Mutating a nanobody against a DUF3253 domain-containing protein

The target is a DUF3253 domain-containing protein from Alphaproteobacteria: MTDATEQAENSPQGGKNPVRDAILEQVNNAKEARTVSPEDVARAVSAQNWNKLIRDVRAEAVRLAKEGQISIYRKGREVDPDDFKGVWRLGLPGLSKPPKDEDASSD

The starting nanobody, numbered sequentially along its chain: EVQLVESGGGLVQAGGSLGLSCSASGLIFKLYLMGWYRQAPGKQREFVARINIDGIRTYADTVKGRFTISRDNAKNTVYLQMNSLKPEDTAVYYCSSFTRRGRKYWGQGTLVTVSS

Predicted structure:
């Protein structure tokens, strides 16, 4: 029952993906419409080796975006997970804010 | 009182095309990320495509290159054009709308059946 199963719960990569888990935890905990940095995600996985994890964080972020669970942002705007460069952040889908084109008021 | 109403589902042969639309009311449409999900019998609902307020599109790998999402903010409508359909695309397709606070609104779904 426990680990003779090793299939889904224990996945070929040891049963869990700490990068994936850290992304989801931080993104969901940023509920005030904030994004999180890939560096903070990497540091949550390994404070001493975080810079070696940035590539893994990027790969997993792209994967999660294509599963519909997160979005990748640059300068407050969601970008295409298959085509982005430069400084980027992670967040829940739907966080992009338009310019102040308030159609009702607050002009 | 947000309502999302899908239409365009039906039966189509493999290799064919089908266009879905979703009309939205009760929200300021241009401020919302819109998306499509699908659920085949006995499977979990899965992401298909989304389009944000800036028009950036994201697709599941299983449909990329075959499906195109688009929106018309003047008509409060989001579309899903499905080309090169396969039997495994058979599912109930759901329109969705996402708010910044994590609330999702869902439509009732429209059935797409792809026969071989």
């Amino acid at each position: 029952m426990t680990d003779a199963t090793e299939q889904a719960e224990n996945s070929p990569q040891g049963g869990k993906n700490p990068v994936r888990d850290a992304i989801l935890e931080q993104v969901n905990n940023a509920k005030e419409a904030r994004t999180v940095s890939p560096e903070d995600v990497a540091r949550a996985v390994s404070a001493q080796n975080w810079n070696k994890l940035i590539r893994d964080v990027r790969a997993e972020a792209v994967r999660l975006a294509k599963e519909g669970q997160i979005s990748i942002y640059r300068k407050g705007r969601e970008v295409d997970p298959d085509d982005f460069k430069g400084v980027w952040r992670l967040g829940l889908p739907g966080l992009s804010k338009p310019p102040k084109d308030e159609d009702a008021s607050s002009d | 009182e947000v309502q999302l109403v899908e239409s365009g589902g039906g039966l189509v042969q493999a290799g064919g095309s089908l266009g879905l639309s979703c009309s939205a009311s009760g929200l300021i449409f241009k401020l919302y990320l819109m998306g499509w999900y699908r659920q085949a019998p006995g499977k979990q609902r899965e992401f298909v495509a989304r389009i944000n307020i800036d028009g950036i599109r994201t697709y599941a790998d299983t449909v990329k290159g075959r499906f195109t999402i688009s929106r018309d903010n003047a008509k409060n409508t989001v579309y899903l054009q499905m080309n090169s359909l396969k039997p495994e695309d058979t599912a109930v397709y759901y329109c969705s709308s996402f708010t910044r606070r994590g609330r999702k609104y869902w439509g009732q779904g429209t059935l797409v059946t792809v026969s071989s």

All structures and binding effects here are computed estimates, and only experiments could confirm them.

Round 1. Problem: D54T: keep or toss, binding-wise? Solution: Toss; predicted binding is far worse than for the starting design, which remains the incumbent. Binder D54, in CDR2, forms a salt bridge with target R77. The threonine variant has no reliable pose, plausibly because a small neutral side chain gives up the charge pairing and offers little surface in return.

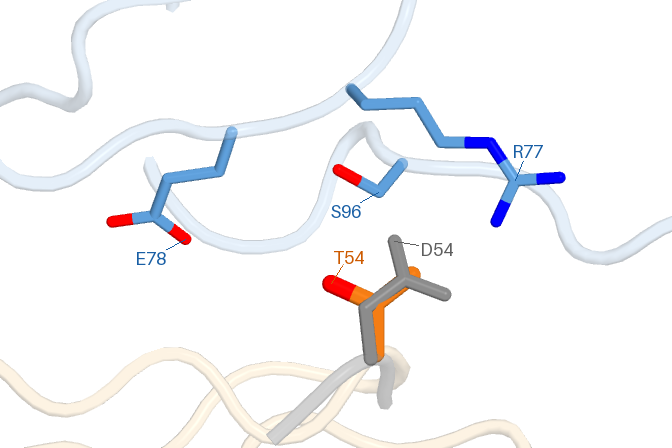
D54T overlaid on the earlier pose near target R77, E78 and S96, with the old side chain gray, the new one orange and target residues blue. Each close-up shows one of several predicted models, with close polar atoms joined by dashes; a bond that most other predictions lack is treated as absent in the text.

Round 2. Problem: Is K30S/I53S/I56F harmful or helpful to the complex? Solution: Very harmful, by prediction, and the incumbent stays. Binder K30 has no lasting contact and I53 only grazes the target, but I56 in CDR2 rests against target V79 and D80. The variant finds no dependable pose. A ring at 56 may fit poorly, though no single mutation can be blamed.

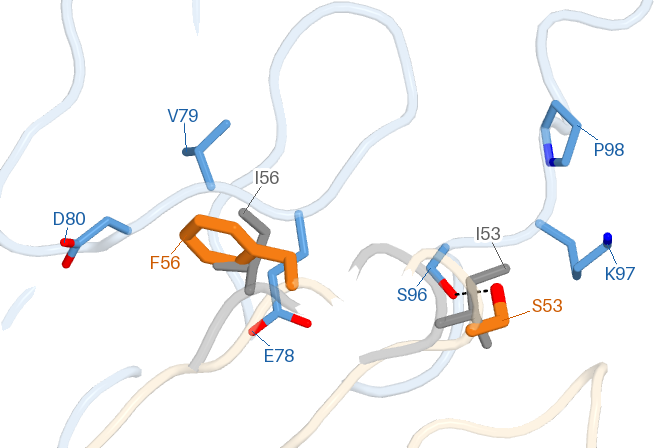
I56F and I53S with target E78, V79, D80 and S96 to P98.

Round 3. Problem: Would I28Y make the binder better? Solution: Probably not; predicted binding looks about the same, so it is not adopted. Neither isoleucine nor tyrosine at this CDR1 position holds a contact with the target, which likely explains the tolerance.

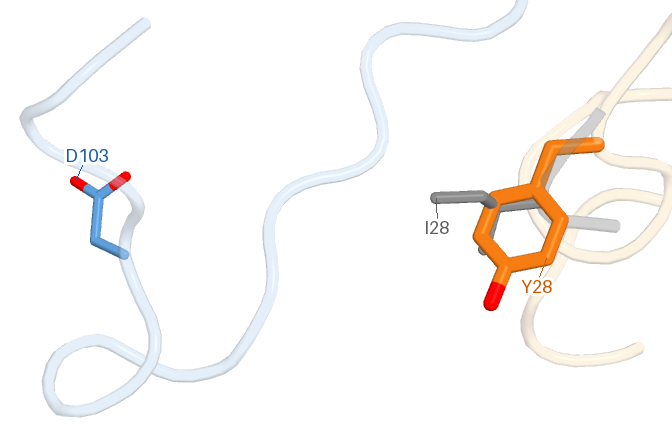
I28Y with target D103.

Round 4. Problem: Briefly: I28V/R50N/N52Q and binding? Solution: A severe predicted impairment, and the set is dropped. Binder I28 is off the interface, but R50 in CDR2 hydrogen-bonds to target S71 and the backbone of A65 and I70, and forms a salt bridge with E78. Binder N52 also hydrogen-bonds to target E78. No convincing pose remains, perhaps because asparagine at 50 lacks the reach and charge to sustain this network.

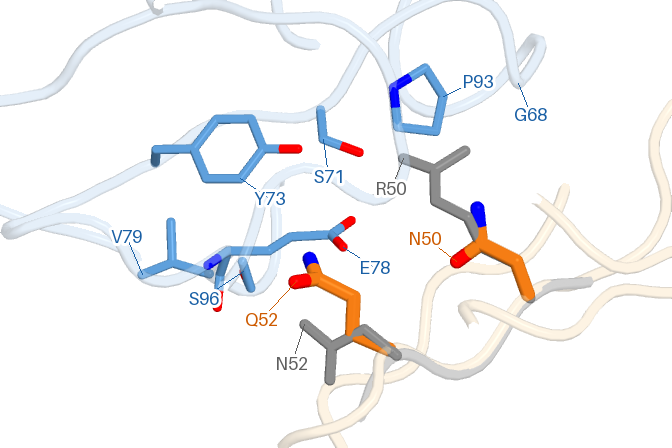
R50N and N52Q overlaid on the earlier pose near target S71, Y73 and E78.

Round 5. Problem: Report the expected binding outcome of D54W relative to the incumbent. Solution: Likely improved, and this variant becomes the incumbent. The binder trades its salt bridge with target R77 for tryptophan packing against the same residue. A broad aromatic face suits arginine's flat, charged end and long stem, so it may supply the compensation that threonine could not.

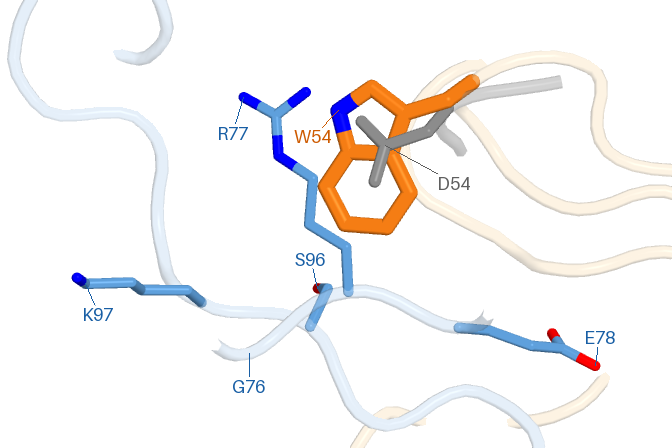
D54W with target G76, R77, E78, S96 and K97.

Round 6. Problem: What happens to binding when the binder carries I53M/R101N/G102S? Solution: It is predicted to deteriorate sharply, so the incumbent stands. Binder I53 brushes target S96, while R101 and G102 in CDR3 lightly touch the area around target L92. Such faint contacts do not explain why the variant lacks a reliable pose.

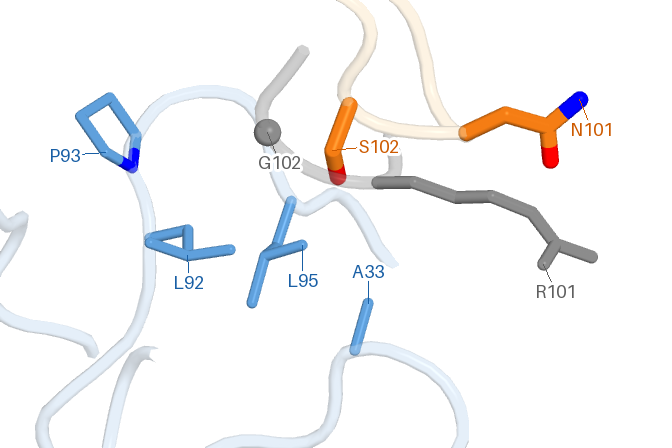
G102S and R101N overlaid on the earlier pose near target A33, L92, P93 and L95.

Round 7. Problem: T58V: keep or toss, binding-wise? Solution: Keep; predicted binding improves, and the incumbent now carries D54W/T58V. Both side chains at this CDR2 position lie against target P81. Valine keeps threonine's shape but replaces its hydroxyl with a methyl, probably a better match for the nonpolar proline ring. The gain comes despite a lost hydrogen bond from binder Y37 to the backbone of target G68.

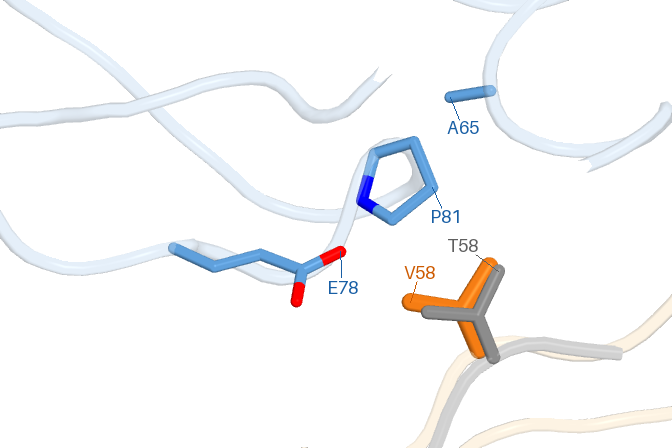
T58V with target A65, E78 and P81.

Round 8. Problem: Is I28V/F98S/R100L harmful or helpful to the complex? Solution: Harmful in the model, so it is set aside. Binder position 28 stays out of contact. In CDR3, leucine at 100 settles against target L95 and S96, which arginine only skims, but serine at 98 loses phenylalanine's contact with target P93. That lost nonpolar packing may outweigh anything the leucine adds.

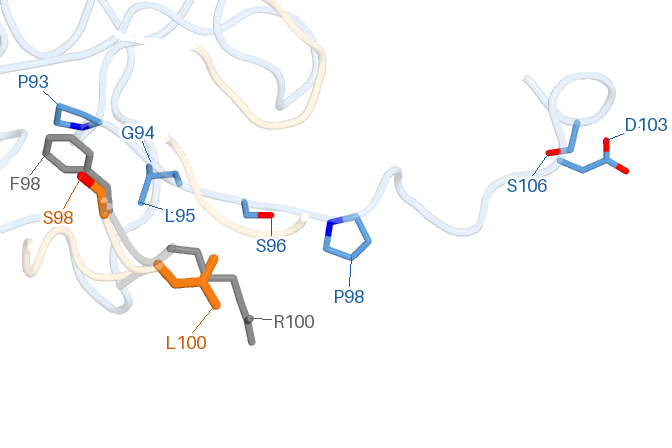
R100L and F98S with target P93, G94, L95 and S96.

Round 9. Problem: Would R101Y make the binder better? Solution: Probably not; predicted binding looks far worse, and the incumbent holds. In the current model, binder R101 lies against target E32 and D107 and forms a salt bridge with E32. The tyrosine variant has no trustworthy pose. Losing a positive charge beside acidic residues could be responsible, although this arginine's contacts shift between models.

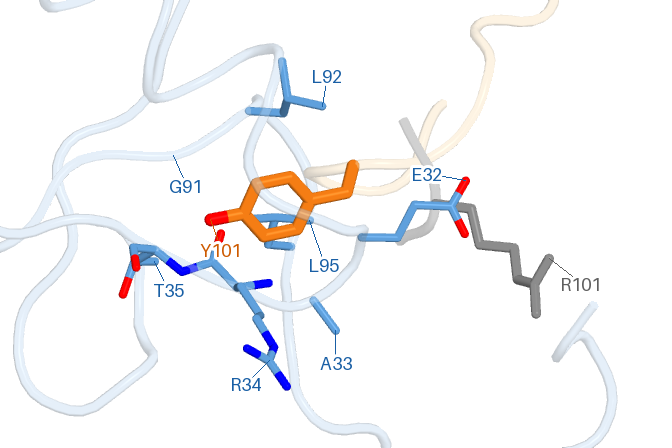
R101Y overlaid on the earlier pose near target E32, A33, R34 and L92.

Round 10. Problem: Briefly: L31I/V58F/Y59F and binding? Solution: A large predicted loss, so none is retained. Binder L31 makes no stable contact, Y59 grazes target K66, and V58 sits against target P81. The variant does not dock convincingly. Phenylalanine may be too bulky at 58, but its effect is not isolated.

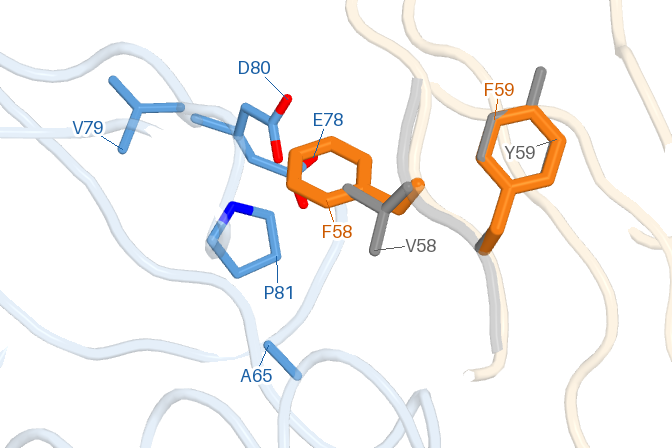
V58F and Y59F overlaid on the earlier pose near target A65, V79, D80 and P81.

Round 11. Problem: Report the expected binding outcome of L31F/Y32N/R100K relative to the incumbent. Solution: Likely much impaired, and the set is discarded. Binder L31 and Y32 in CDR1 have no persistent target contact, and R100 makes only glancing ones. The contacts offer no clear reason why the pose becomes uncertain.

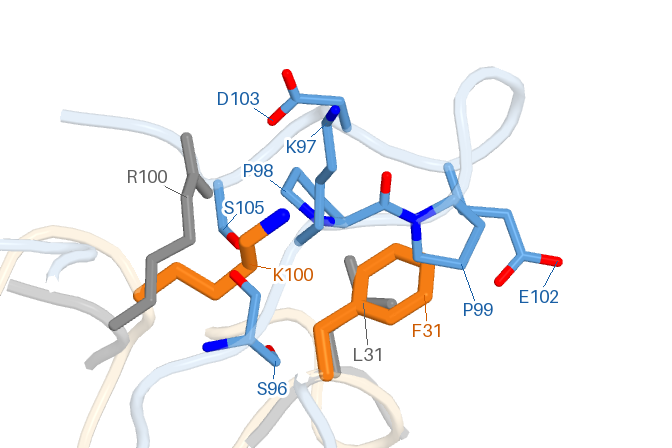
R100K and L31F overlaid on the earlier pose near target S96 to P99, E102 and D103.

Round 12. Problem: What happens to binding when the binder carries L33F/N52R/V58L? Solution: Predicted binding falls steeply, leaving the incumbent in place. Binder L33 meets target G94, N52 hydrogen-bonds to the backbone of target E78, and V58 covers target P81. All three side chains grow, and no credible pose emerges. Crowding at one or more of these sites is a possible cause.

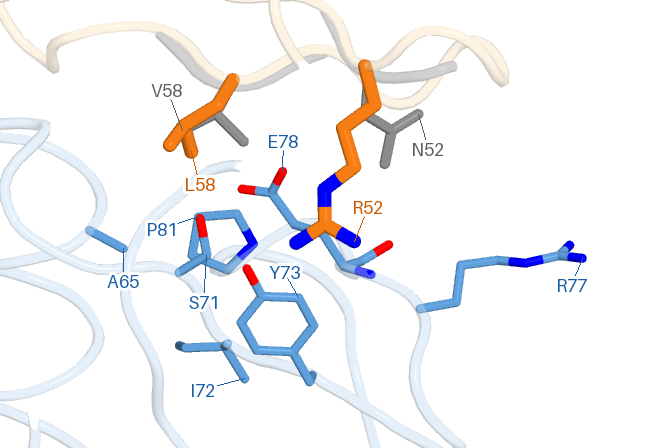
V58L and N52R overlaid on the earlier pose near target Y73, R77, E78 and P81.

Round 13. Problem: L33F/F98V/R100P: keep or toss, binding-wise? Solution: Keep; computed binding improves, and all three join the incumbent. In CDR1, binder F33 reaches target E78 and P93 as well as G94. Binder V98 adds target G94 to its P93 contact, while P100 only brushes target G94 to S96. Binder R50 gains packing on target P93 but loses its bond to the A65 backbone, and binder N52 gains a hydrogen bond to target E78. A larger residue at 33 with a smaller one at 98 may cover this loop better, though the credit belongs to the set. L33F alone evidently does not account for round 12.

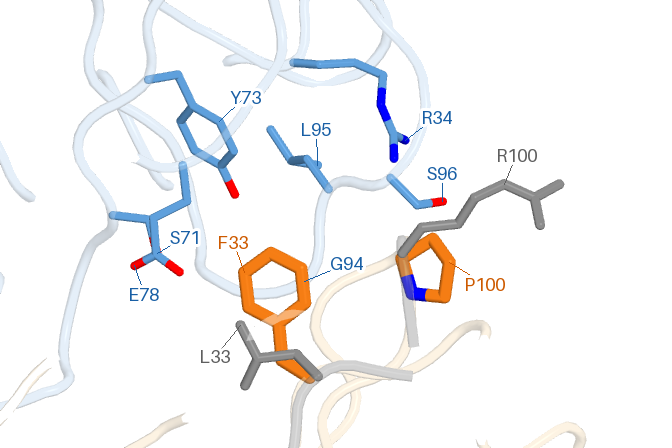
R100P and L33F with target Y73, E78, G94, L95 and S96.

Round 14. Problem: Is K30T/W54T/V98I harmful or helpful to the complex? Solution: Predicted to be very harmful, so the incumbent is unchanged. Binder K30 is out of contact, W54 now lies against target R77, E78 and S96, and V98 against target P93 and G94. The variant has no dependable pose. Threonine at 54 is a suspect, given round 1, but the other mutations may contribute.

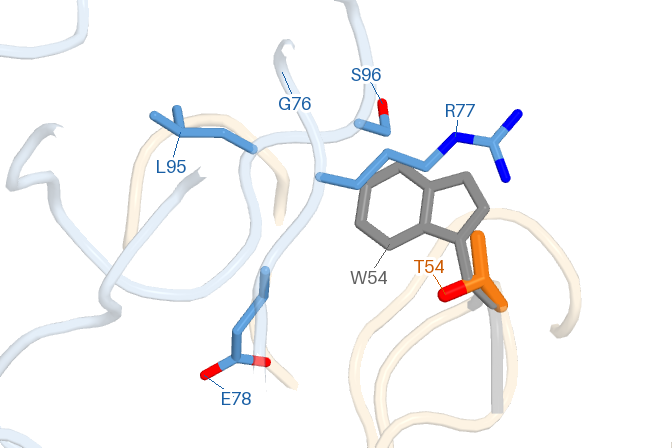
W54T overlaid on the earlier pose near target R77, E78 and S96.

Round 15. Problem: Would V98P make the binder better? Solution: Probably not; it looks far worse in the model and is rejected. Binder V98 nestles against target P93 and G94, and with proline no reliable pose is found. Proline is also small and nonpolar, but it restricts the backbone and removes an amide hydrogen, which may distort the base of CDR3.

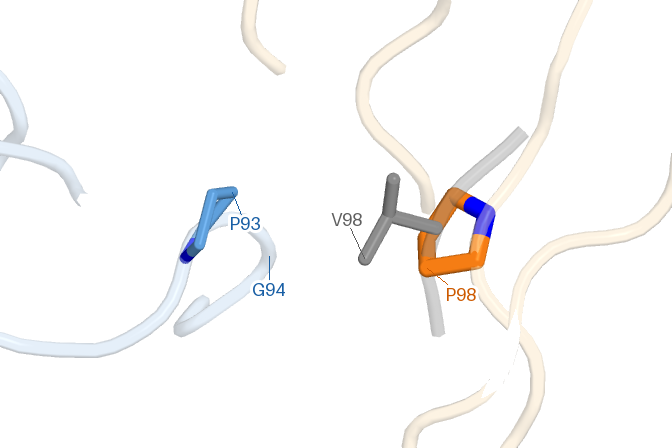
V98P overlaid on the earlier pose near target P93 and G94.

Round 16. Problem: Briefly: W54Q and binding? Solution: It greatly impairs predicted binding, so tryptophan stays. The binder's ring spans target R77, E78 and S96, whereas the glutamine variant has no convincing pose. Like threonine, glutamine offers neither an aromatic face nor a negative charge, the two features that appear to suit target R77.

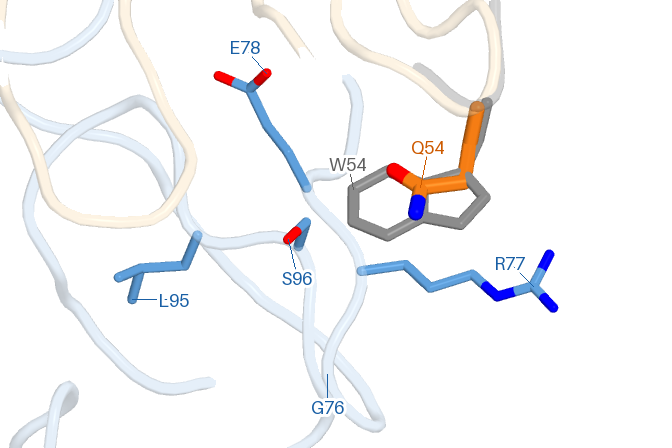
W54Q overlaid on the earlier pose near target R77, E78 and S96.

Round 17. Problem: Report the expected binding outcome of W54Q/V98M/P100E relative to the incumbent. Solution: Likely much impaired, and nothing is carried forward. The set removes the binder's ring from target R77, lengthens the side chain facing target P93 and G94, and adds a charge near target L95. The pose is again uncertain. W54Q does comparable damage alone, so little can be learned about the other two.

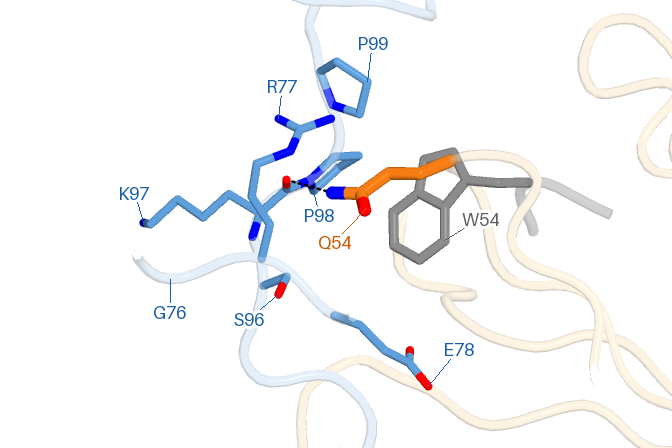
W54Q with target G76 to E78 and S96 to P99.

Round 18. Problem: What happens to binding when the binder carries F33Y/R50Q/N52D? Solution: It is expected to deteriorate badly, and the incumbent remains. Binder F33, R50 and N52 all contact target E78, through packing, a salt bridge and hydrogen bonds respectively. No credible pose survives. Removing a positive charge and adding a negative one beside that glutamate probably makes the site repulsive.

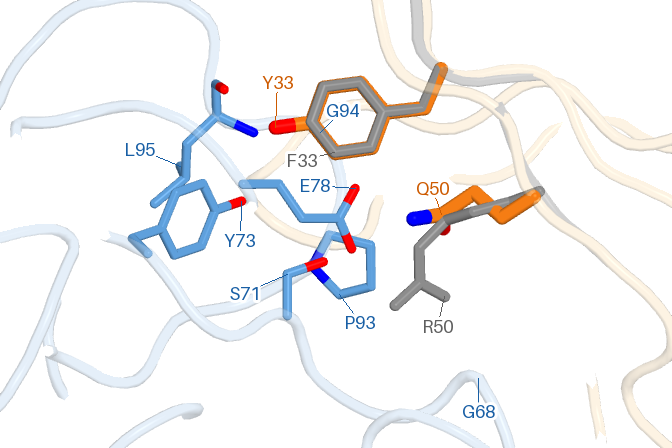
F33Y and R50Q overlaid on the earlier pose near target S71, E78, P93 and G94.

Round 19. Problem: R50E/W54K/V58H: keep or toss, binding-wise? Solution: Toss; predicted binding worsens greatly. The binder's salt bridge partner for target E78 becomes an acid, its ring against target R77 becomes a base, and its valine against target P81 becomes larger and more polar. Any of these mismatches could explain the absence of a reliable pose.

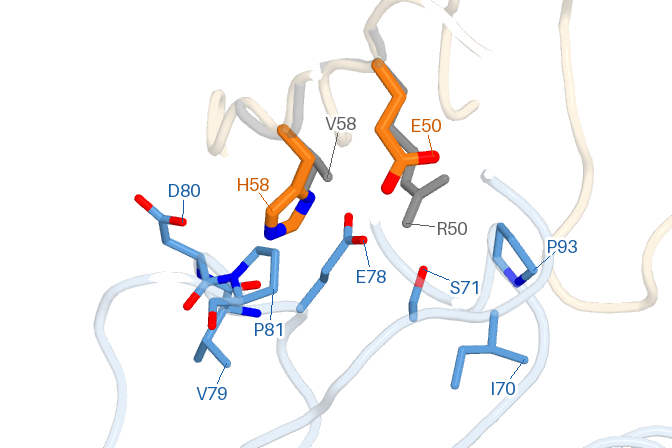
R50E and V58H overlaid on the earlier pose near target I70, S71, E78 and P81.

The best design is the incumbent from round 13, carrying L33F/D54W/T58V/F98V/R100P. It is predicted to bind far better than the start, with a confidently modelled interface: EVQLVESGGGLVQAGGSLGLSCSASGLIFKLYFMGWYRQAPGKQREFVARINIWGIRVYADTVKGRFTISRDNAKNTVYLQMNSLKPEDTAVYYCSSVTPRGRKYWGQGTLVTVSS

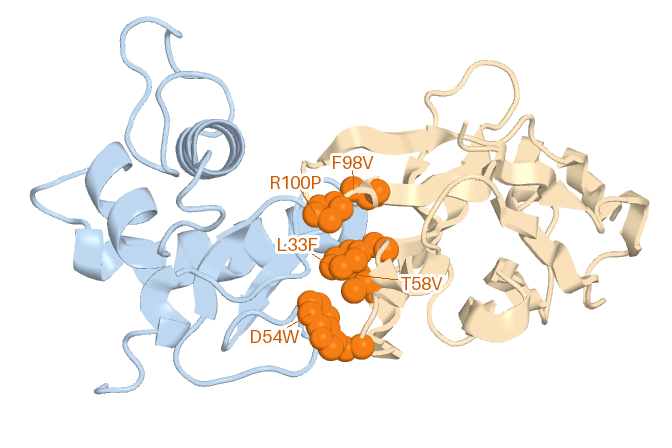
The final complex, with the target pale blue, the binder pale orange and the side chains that differ from the start as orange spheres.

For this target, the predictions favor a polar center surrounded by well-fitted packing. At the center, binder R50 and N52 hold target E78, with R50 also bonding to target S71 and the I70 backbone. Around them, the models favor tryptophan at binder position 54 against target R77, compact valine at 58 against target P81, and F33 with V98 over target P93 and G94, a pair adopted together with P100. Binder I56 keeps its place against target V79 and D80. The framework, whose role is not tested by mutation, adds F47 against target K66 to G68 and salt bridges from binder D61 to target K66 and binder K64 to target D82.

The clearest mutations to avoid, on these predictions, are threonine or glutamine at binder position 54, proline at 98 and tyrosine at 101, each very damaging alone. Replacing R50 or N52, enlarging 56 or 58, and putting serine at 98 also look unfavorable, though that evidence comes only from combined mutations.